# Shaping a minibinder against a bacterial beta-lactamase hydrolase-like protein

Our target is a bacterial beta-lactamase hydrolase-like protein: MQDKMKINDNVTVGAQPSEDELRQLDQQGYKSVINFRGEGEDDQPLSPDAEGAKVTAQGMNYLHVPVAMGSMENKLVDQFRDKYVSLPKPVFAHCKSGKRAGAMVMMHLAAEQGMSGEQTLQKAEQMGFECEQEELRQFVKNYVDNHSK

Our starting binder has 93 residues: LFFGFAEDVYGEPEDRQIAFQLMFNPPPGPGREDPELARRRVRLLIRTARRTARRDPERGRRWLRQLRRLRRLLERGDDDAFDRLFRDFLAGN

In silico complex, binder last:
Amino acid sequence: MQDKMKINDNVTVGAQPSEDELRQLDQQGYKSVINFRGEGEDDQPLSPDAEGAKVTAQGMNYLHVPVAMGSMENKLVDQFRDKYVSLPKPVFAHCKSGKRAGAMVMMHLAAEQGMSGEQTLQKAEQMGFECEQEELRQFVKNYVDNHSK
Amino acid sequence: LFFGFAEDVYGEPEDRQIAFQLMFNPPPGPGREDPELARRRVRLLIRTARRTARRDPERGRRWLRQLRRLRRLLERGDDDAFDRLFRDFLAGN
Repeated sequence: MQDKMKINDNVTVGAQPSEDELRQLDQQGYKSVINFRGEGEDDQPLSPDAEGAKVTAQGMNYLHVPVAMGSMENKLVDQFRDKYVSLPKPVFAHCKSGKRAGAMVMMHLAAEQGMSGEQTLQKAEQMGFECEQEELRQFVKNYVDNHSK
Repeated sequence: LFFGFAEDVYGEPEDRQIAFQLMFNPPPGPGREDPELARRRVRLLIRTARRTARRDPERGRRWLRQLRRLRRLLERGDDDAFDRLFRDFLAGN
């Protein structure tokens, strides 16, 4: 519960919710859940399919976009963005720690707002967000440059 | 592995949320921003700029100059100048 960051009225990002936290999301007003975890990750209380079953049993929509630790592909970002547009809001988007979910939402919002990749990375630094992995920094820059409105 | 949160800058959970929100939610028009939120945003950004100055002194010191000017504009109540310069800072100008 305490590991959520509400980004705007439409999306909150966070770490892996416990089963108790999952049961509370609908009452907290969320309409959809996005899970960016793959199968068999460390400290994963439910498989993505089992999590999806619990989410949908509460009347929420569920989207699973598996993103491997330490890698990102254009197709995964595109899949997330395409499906996210039609998901009922507000959305809770998560992975293990929130870092993958944060990066996905960051690229989406930057592209929607017409930012350049360089503007996105500079603004992230201004806000105190860090990316030590140069390959990911370059991926984010290129994705936003190529998809920005 | 991906974008992380600088724990030494974000002592409060709300600070991380404020930073993420500020990245993508432009302030309202001139004179419409909650003055206390504006002060909190500038305080947070000064902390991040000091951190940046340790790794990149030229950029971090430039950001500190801009943010200190913004703080002074808030103290004077010059909302139009604050809004213009804050938008410039956030845009990377």

Let's look at the site. The binder's opening loop and first helix cover a nonpolar patch that includes target M5, I7, M106 and F129. Its later helices meet the target's more polar stretch from E125 to E130.

Every structure and binding effect here is computed, not measured. Each round makes replacements in the best design so far, which we call the parent.

## 1. F20->Y/L45->Q

Our first entry is F20->Y/L45->Q: a large predicted regression from the parent. In the parent, binder F20 on helix 1 rests against target M5, I7, G102 and F129, while L45 on helix 2 touches target M127. Both replacements add polarity, but the variant has no reliable pose, and we can't separate their effects.

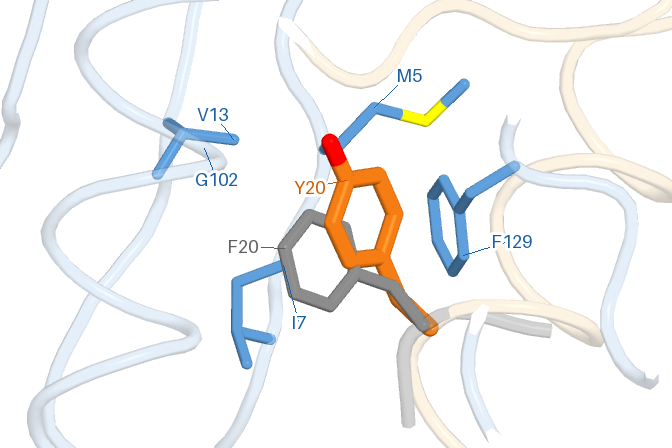
Here is F20->Y, old side chain gray and new orange, with target M5, I7, G102 and F129 in blue. In every panel, a dashed line is a polar contact in that particular model; the text follows the consensus of the predictions, so the two can differ.

## 2. L45->Q

Here's the takeaway for L45->Q alone: predicted binding deteriorates sharply. Again, no dependable pose emerges. Leucine's nonpolar contact with target M127 may matter in this parent, and the previous loss needn't have involved the tyrosine.

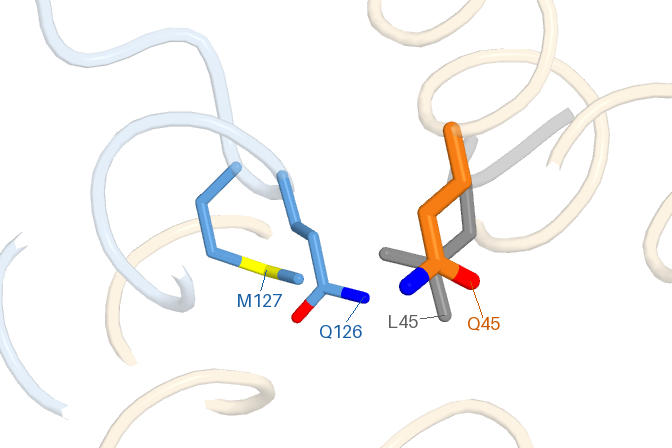
L45->Q appears beside target Q126 and M127.

## 3. F3->I/F5->S

When you put F3->I/F5->S into the binder's opening loop, predicted affinity rises. Binder F3 reaches a cluster including target M106, F129 and V140; the smaller isoleucine meets target M5 and G102 instead. Binder position 5 trades packing against target M5 and F129 for hydrogen bonds to the G128 and E130 backbone. Neighboring contacts shift too, so the gain may reflect the whole loop resettling. We carry both forward.

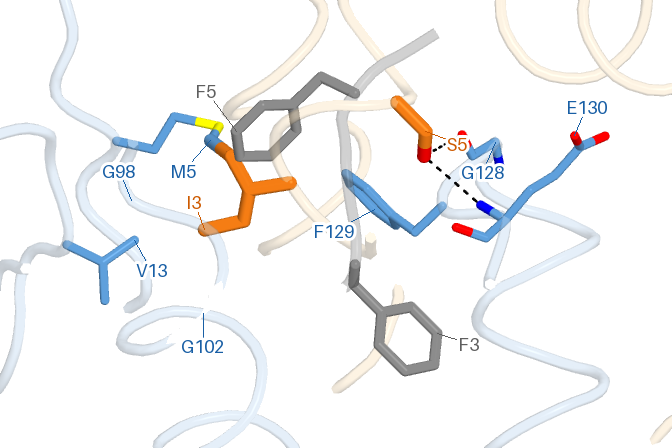
F3->I/F5->S is shown near target M5, G102, G128 and E130, with the old binder laid onto the new pose.

## 4. A19->S

Binding after A19->S is predicted to be worse than the parent's. Binder A19, on helix 1, lies against target F129; serine keeps that contact and adds M127. Its hydroxyl gains no hydrogen bond to the target, so burying it probably carries a cost. Alanine stays.

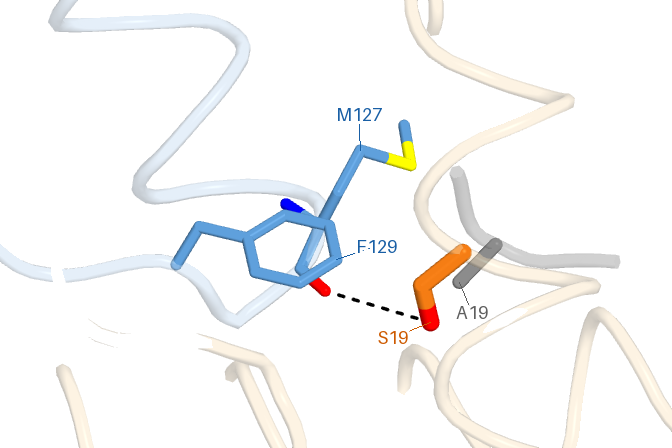
A19->S faces target M127 and F129.

## 5. S5->F/F20->Y/T48->V

Should the binder carry S5->F/F20->Y/T48->V, its affinity is expected to rise. Binder position 5 gives up its hydrogen bonds and returns to target F129. Binder Y20 keeps target I7 and F129, leaves M106, and adds M5, V13 and G102. On helix 2, V48 swaps a hydroxyl for a methyl and touches target M127 as well as G128. Better nonpolar packing is plausible, though no single replacement earns the credit. All three enter the parent.

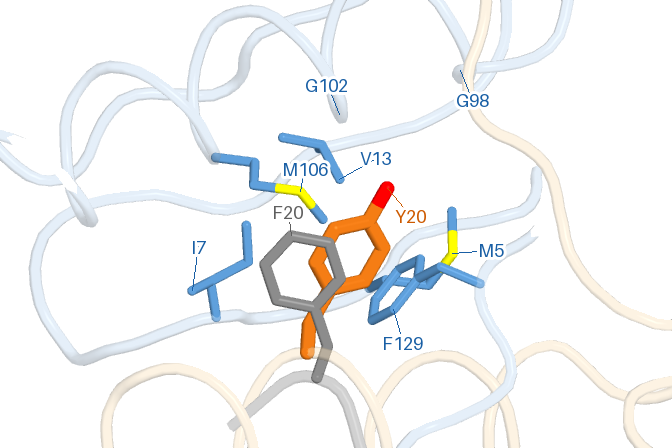
F20->Y sits among target M5, I7, V13, G102, M106 and F129.

## 6. L45->Q

Our next entry is L45->Q in the updated parent: a predicted regression. Glutamine preserves leucine's contact with target M127 and hydrogen-bonds to the Q126 backbone. That bond may not repay the cost of taking an amide out of water. The parent stands.

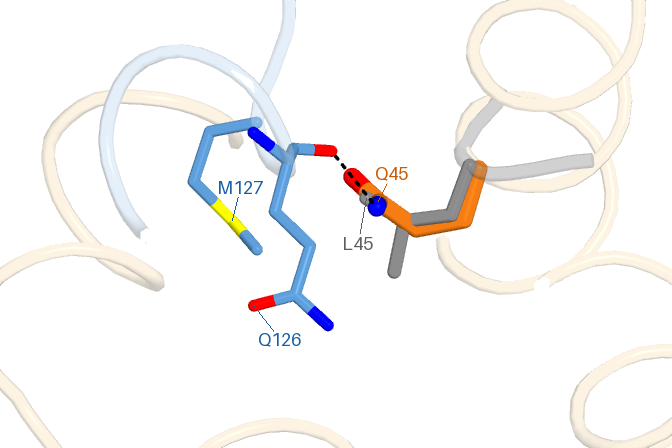
L45->Q is drawn with target Q126 and M127.

## 7. G4->D/W63->R

The takeaway for G4->D/W63->R: predicted binding holds about steady. In the binder's loop, D4 keeps the backbone hydrogen bond to target E130 and adds a salt bridge to K99. On helix 3, R63 retains tryptophan's contact with target Q126 but loses E125. The effects could be small or could cancel, and we keep neither replacement.

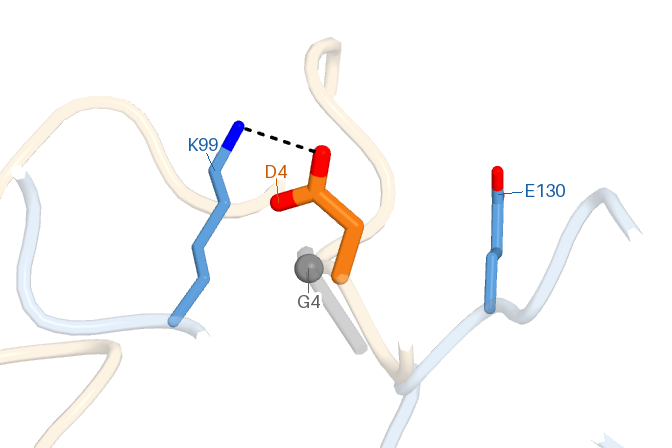
G4->D appears with target K99 and E130.

## 8. R16->F/F89->Q

Put R16->F/F89->Q into the binder, and predicted affinity falls steeply. In the parent, R16 on helix 1 pairs with target D3 and leans on M5; F89 on helix 4 packs against target Q126 and bonds to it through its backbone. Phenylalanine can't form the salt bridge, and glutamine lacks the ring. Either loss could matter, but we have no trustworthy pose to check.

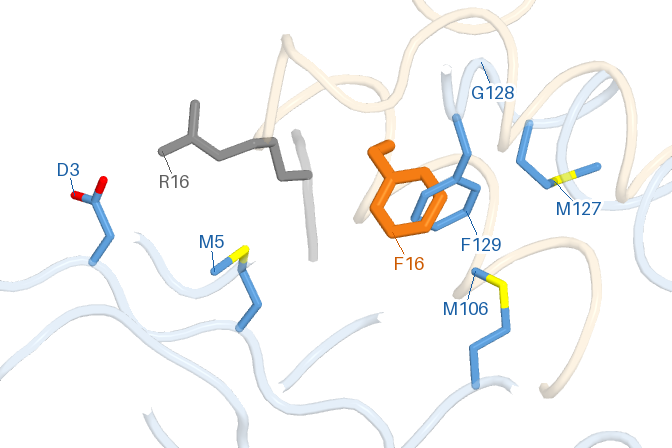
R16->F is shown near target D3 and M5, with the variant laid onto the parent's pose.

## 9. W63->R/F89->Y

Modelled binding after W63->R/F89->Y is better than the parent's. Where tryptophan simply packs against target E125, binder R63 now forms a salt bridge, still touching Q126. Binder Y89 preserves the contacts with target Q126, and binder T52 gains a hydrogen bond to target E125. This polar network may explain the gain, but R63 makes no such bridge in round 7, so we credit the pair and keep both.

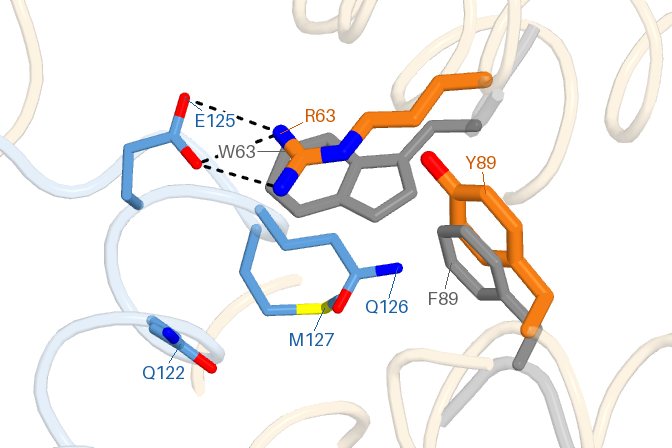
W63->R/F89->Y appears alongside target Q122, E125, Q126 and M127.

## 10. P13->K/V48->T

Should the binder carry P13->K/V48->T, its affinity is predicted to fall a long way. On helix 1, K13 keeps proline's contact with target D3 and bonds to the Q2 backbone. Binder T48 exchanges packing against target M127 and G128 for a bond to the Q126 backbone, and binder L90 also loses target M127. Uncovering that methionine, or losing proline's rigidity, may outweigh the new bonds.

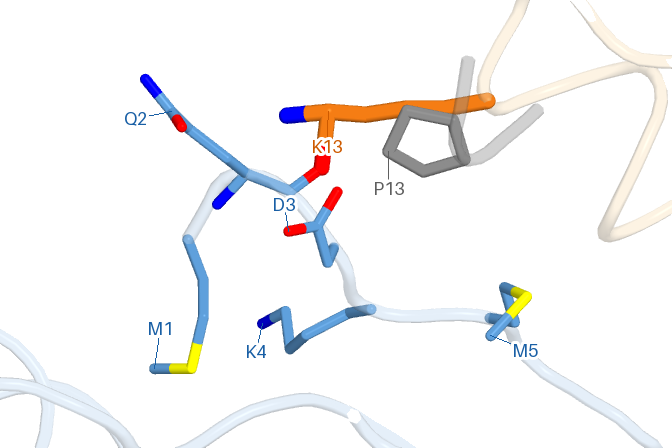
P13->K is drawn beside target residues M1 through M5.

## 11. L22->W

The entry for L22->W reads: a large predicted regression. Either side chain touches target M127 from helix 1, but contacts change elsewhere. Binder F2 loses target M69 and K99, and binder I3 loses target V140, although binder Y20 gains hydrogen bonds. Perhaps the bulky ring shifts how the binder sits. We keep leucine.

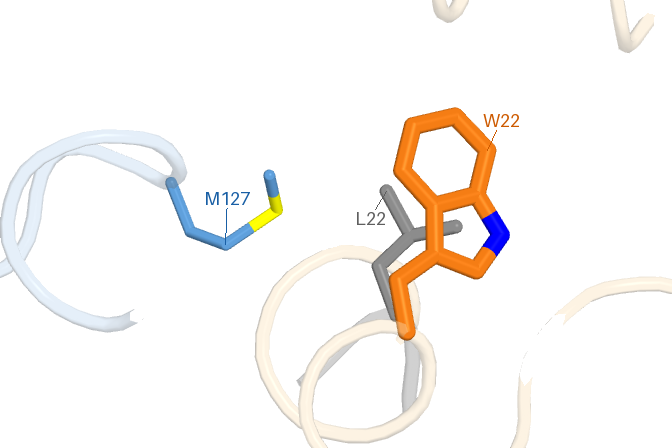
L22->W is shown against target M127.

## 12. L45->Q

Here's the takeaway for L45->Q in this parent: predicted binding improves. Glutamine still packs against target M127, but now bonds to the backbone of M127, where round 6 has it bonding to Q126. Since that round, the parent has changed only by R63 and Y89, which may position the amide more favorably. We adopt Q45, and learn that a replacement's value depends on its surroundings.

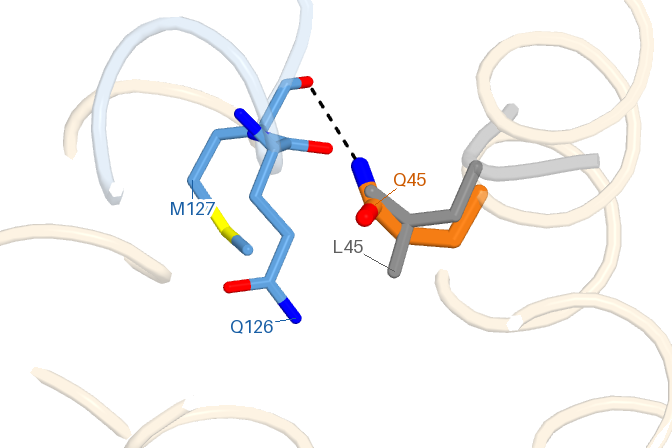
L45->Q lies next to target Q126 and M127.

## 13. I3->D/M23->A

When you introduce I3->D/M23->A, computed affinity drops sharply. In the parent, I3 contacts target A103, M106, F129 and C131, while M23 on helix 1 nestles among target M106, T120, K123, A124 and F129. The variant can't be placed reliably, but adding charge at one largely nonpolar site and shortening the side chain at another are both likely costs.

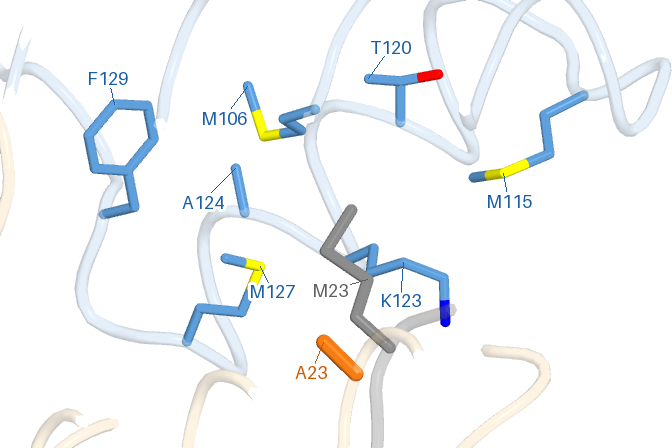
M23->A is shown among target M106, T120, K123, A124 and F129.

## 14. Y10->F

Predicted binding after Y10->F is on par with the parent's. This binder loop residue keeps its contact with target G128 but, without the hydroxyl, loses its hydrogen bond to the M127 backbone. That bond seems to contribute little overall. The parent keeps tyrosine.

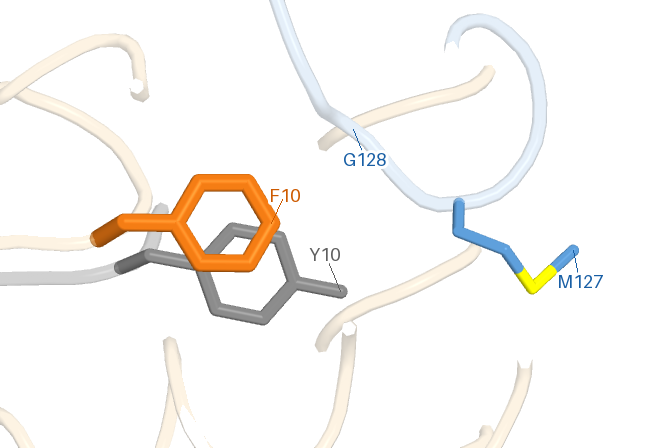
Y10->F appears beside target M127 and G128.

## 15. F2->M/I3->T/A19->G

Should the binder carry F2->M/I3->T/A19->G, its affinity is expected to plunge. Binder position 2 loses target M69 and only grazes K99. Binder T3 leaves isoleucine's nonpolar cluster for target K99, and binder G19 merely brushes target F129 and M127. The loop's backbone bonds to target G128 and E130 also disappear, suggesting that side-chain packing helps hold them in register.

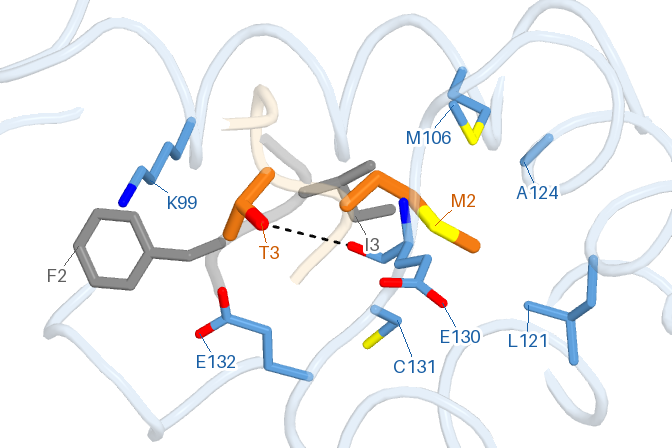
F2->M/I3->T is shown near target K99, M106, E130 and C131, with the old binder laid onto the new pose.

## 16. M23->Q/F24->M

Now the entry for M23->Q/F24->M: a large predicted regression. In the parent, M23 fills the site by target M106, A124 and F129, and its helix neighbor F24 covers target I7, M106, L109 and A110. A polar amide and a flexible chain probably fit those surfaces less well, though no credible pose is available to tell us.

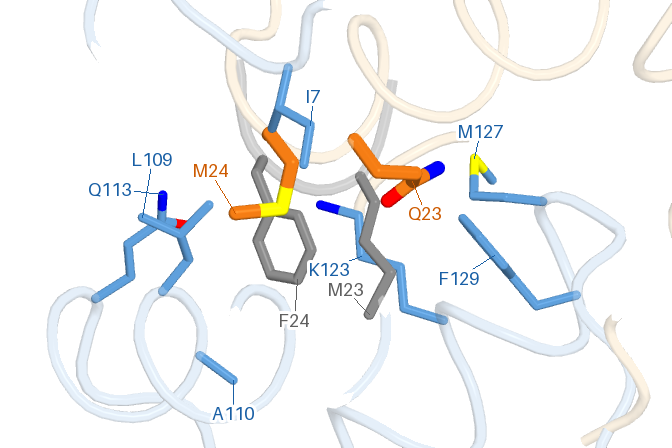
M23->Q/F24->M is shown near target I7, L109, A110, K123 and F129, with the variant laid onto the parent's pose.

## What this target wants

The best design comes from round 12 and is predicted to bind far better than the start. It carries F3->I/F20->Y/L45->Q/T48->V/W63->R/F89->Y.

Here is its sequence: LFIGFAEDVYGEPEDRQIAYQLMFNPPPGPGREDPELARRRVRLQIRVARRTARRDPERGRRRLRQLRRLRRLLERGDDDAFDRLFRDYLAGN

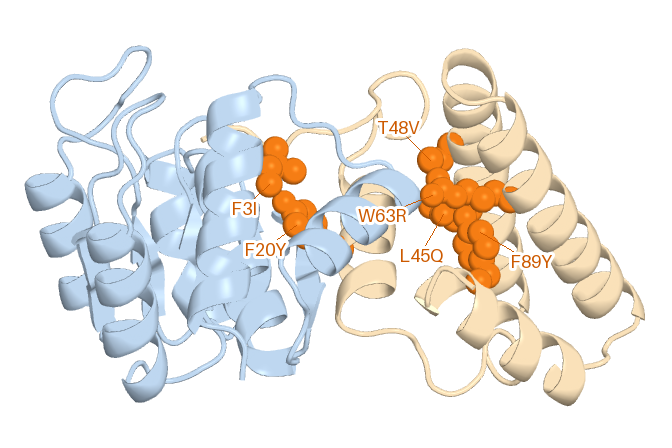
The whole final complex shows the target in pale blue and the binder in pale orange, with side chains that differ from the start as orange spheres.

The predictions favor a largely nonpolar center against target M5, I7, M106 and F129. On the binder, that means isoleucine at 3, a small alanine at 19, methionine at 23, and aromatic rings at 2, 5, 20 and 24, although most of these are tested only in combination. Alongside them, binder G4 and A6 pair their backbones with target E130 and G128.

Around target M127, the predictions favor moderately sized nonpolar side chains, binder L22 and V48. At the polar edge, the best model has binder R51 pairing with target E130, binder R55 and R63 with target E125, and binder Y89 against target Q126. Binder Q45 is favored only once R63 and Y89 are present, while position 10 accepts tyrosine or phenylalanine.

What should you avoid? The predictions disfavor serine at 19, tryptophan at 22, and combinations that shrink the central anchors or make them polar. They also disfavor the paired replacements tried at 16 and 89, and at 13 and 48. Above all, they favor preserving the central packing, since an extra hydrogen bond is no guarantee of better predicted binding.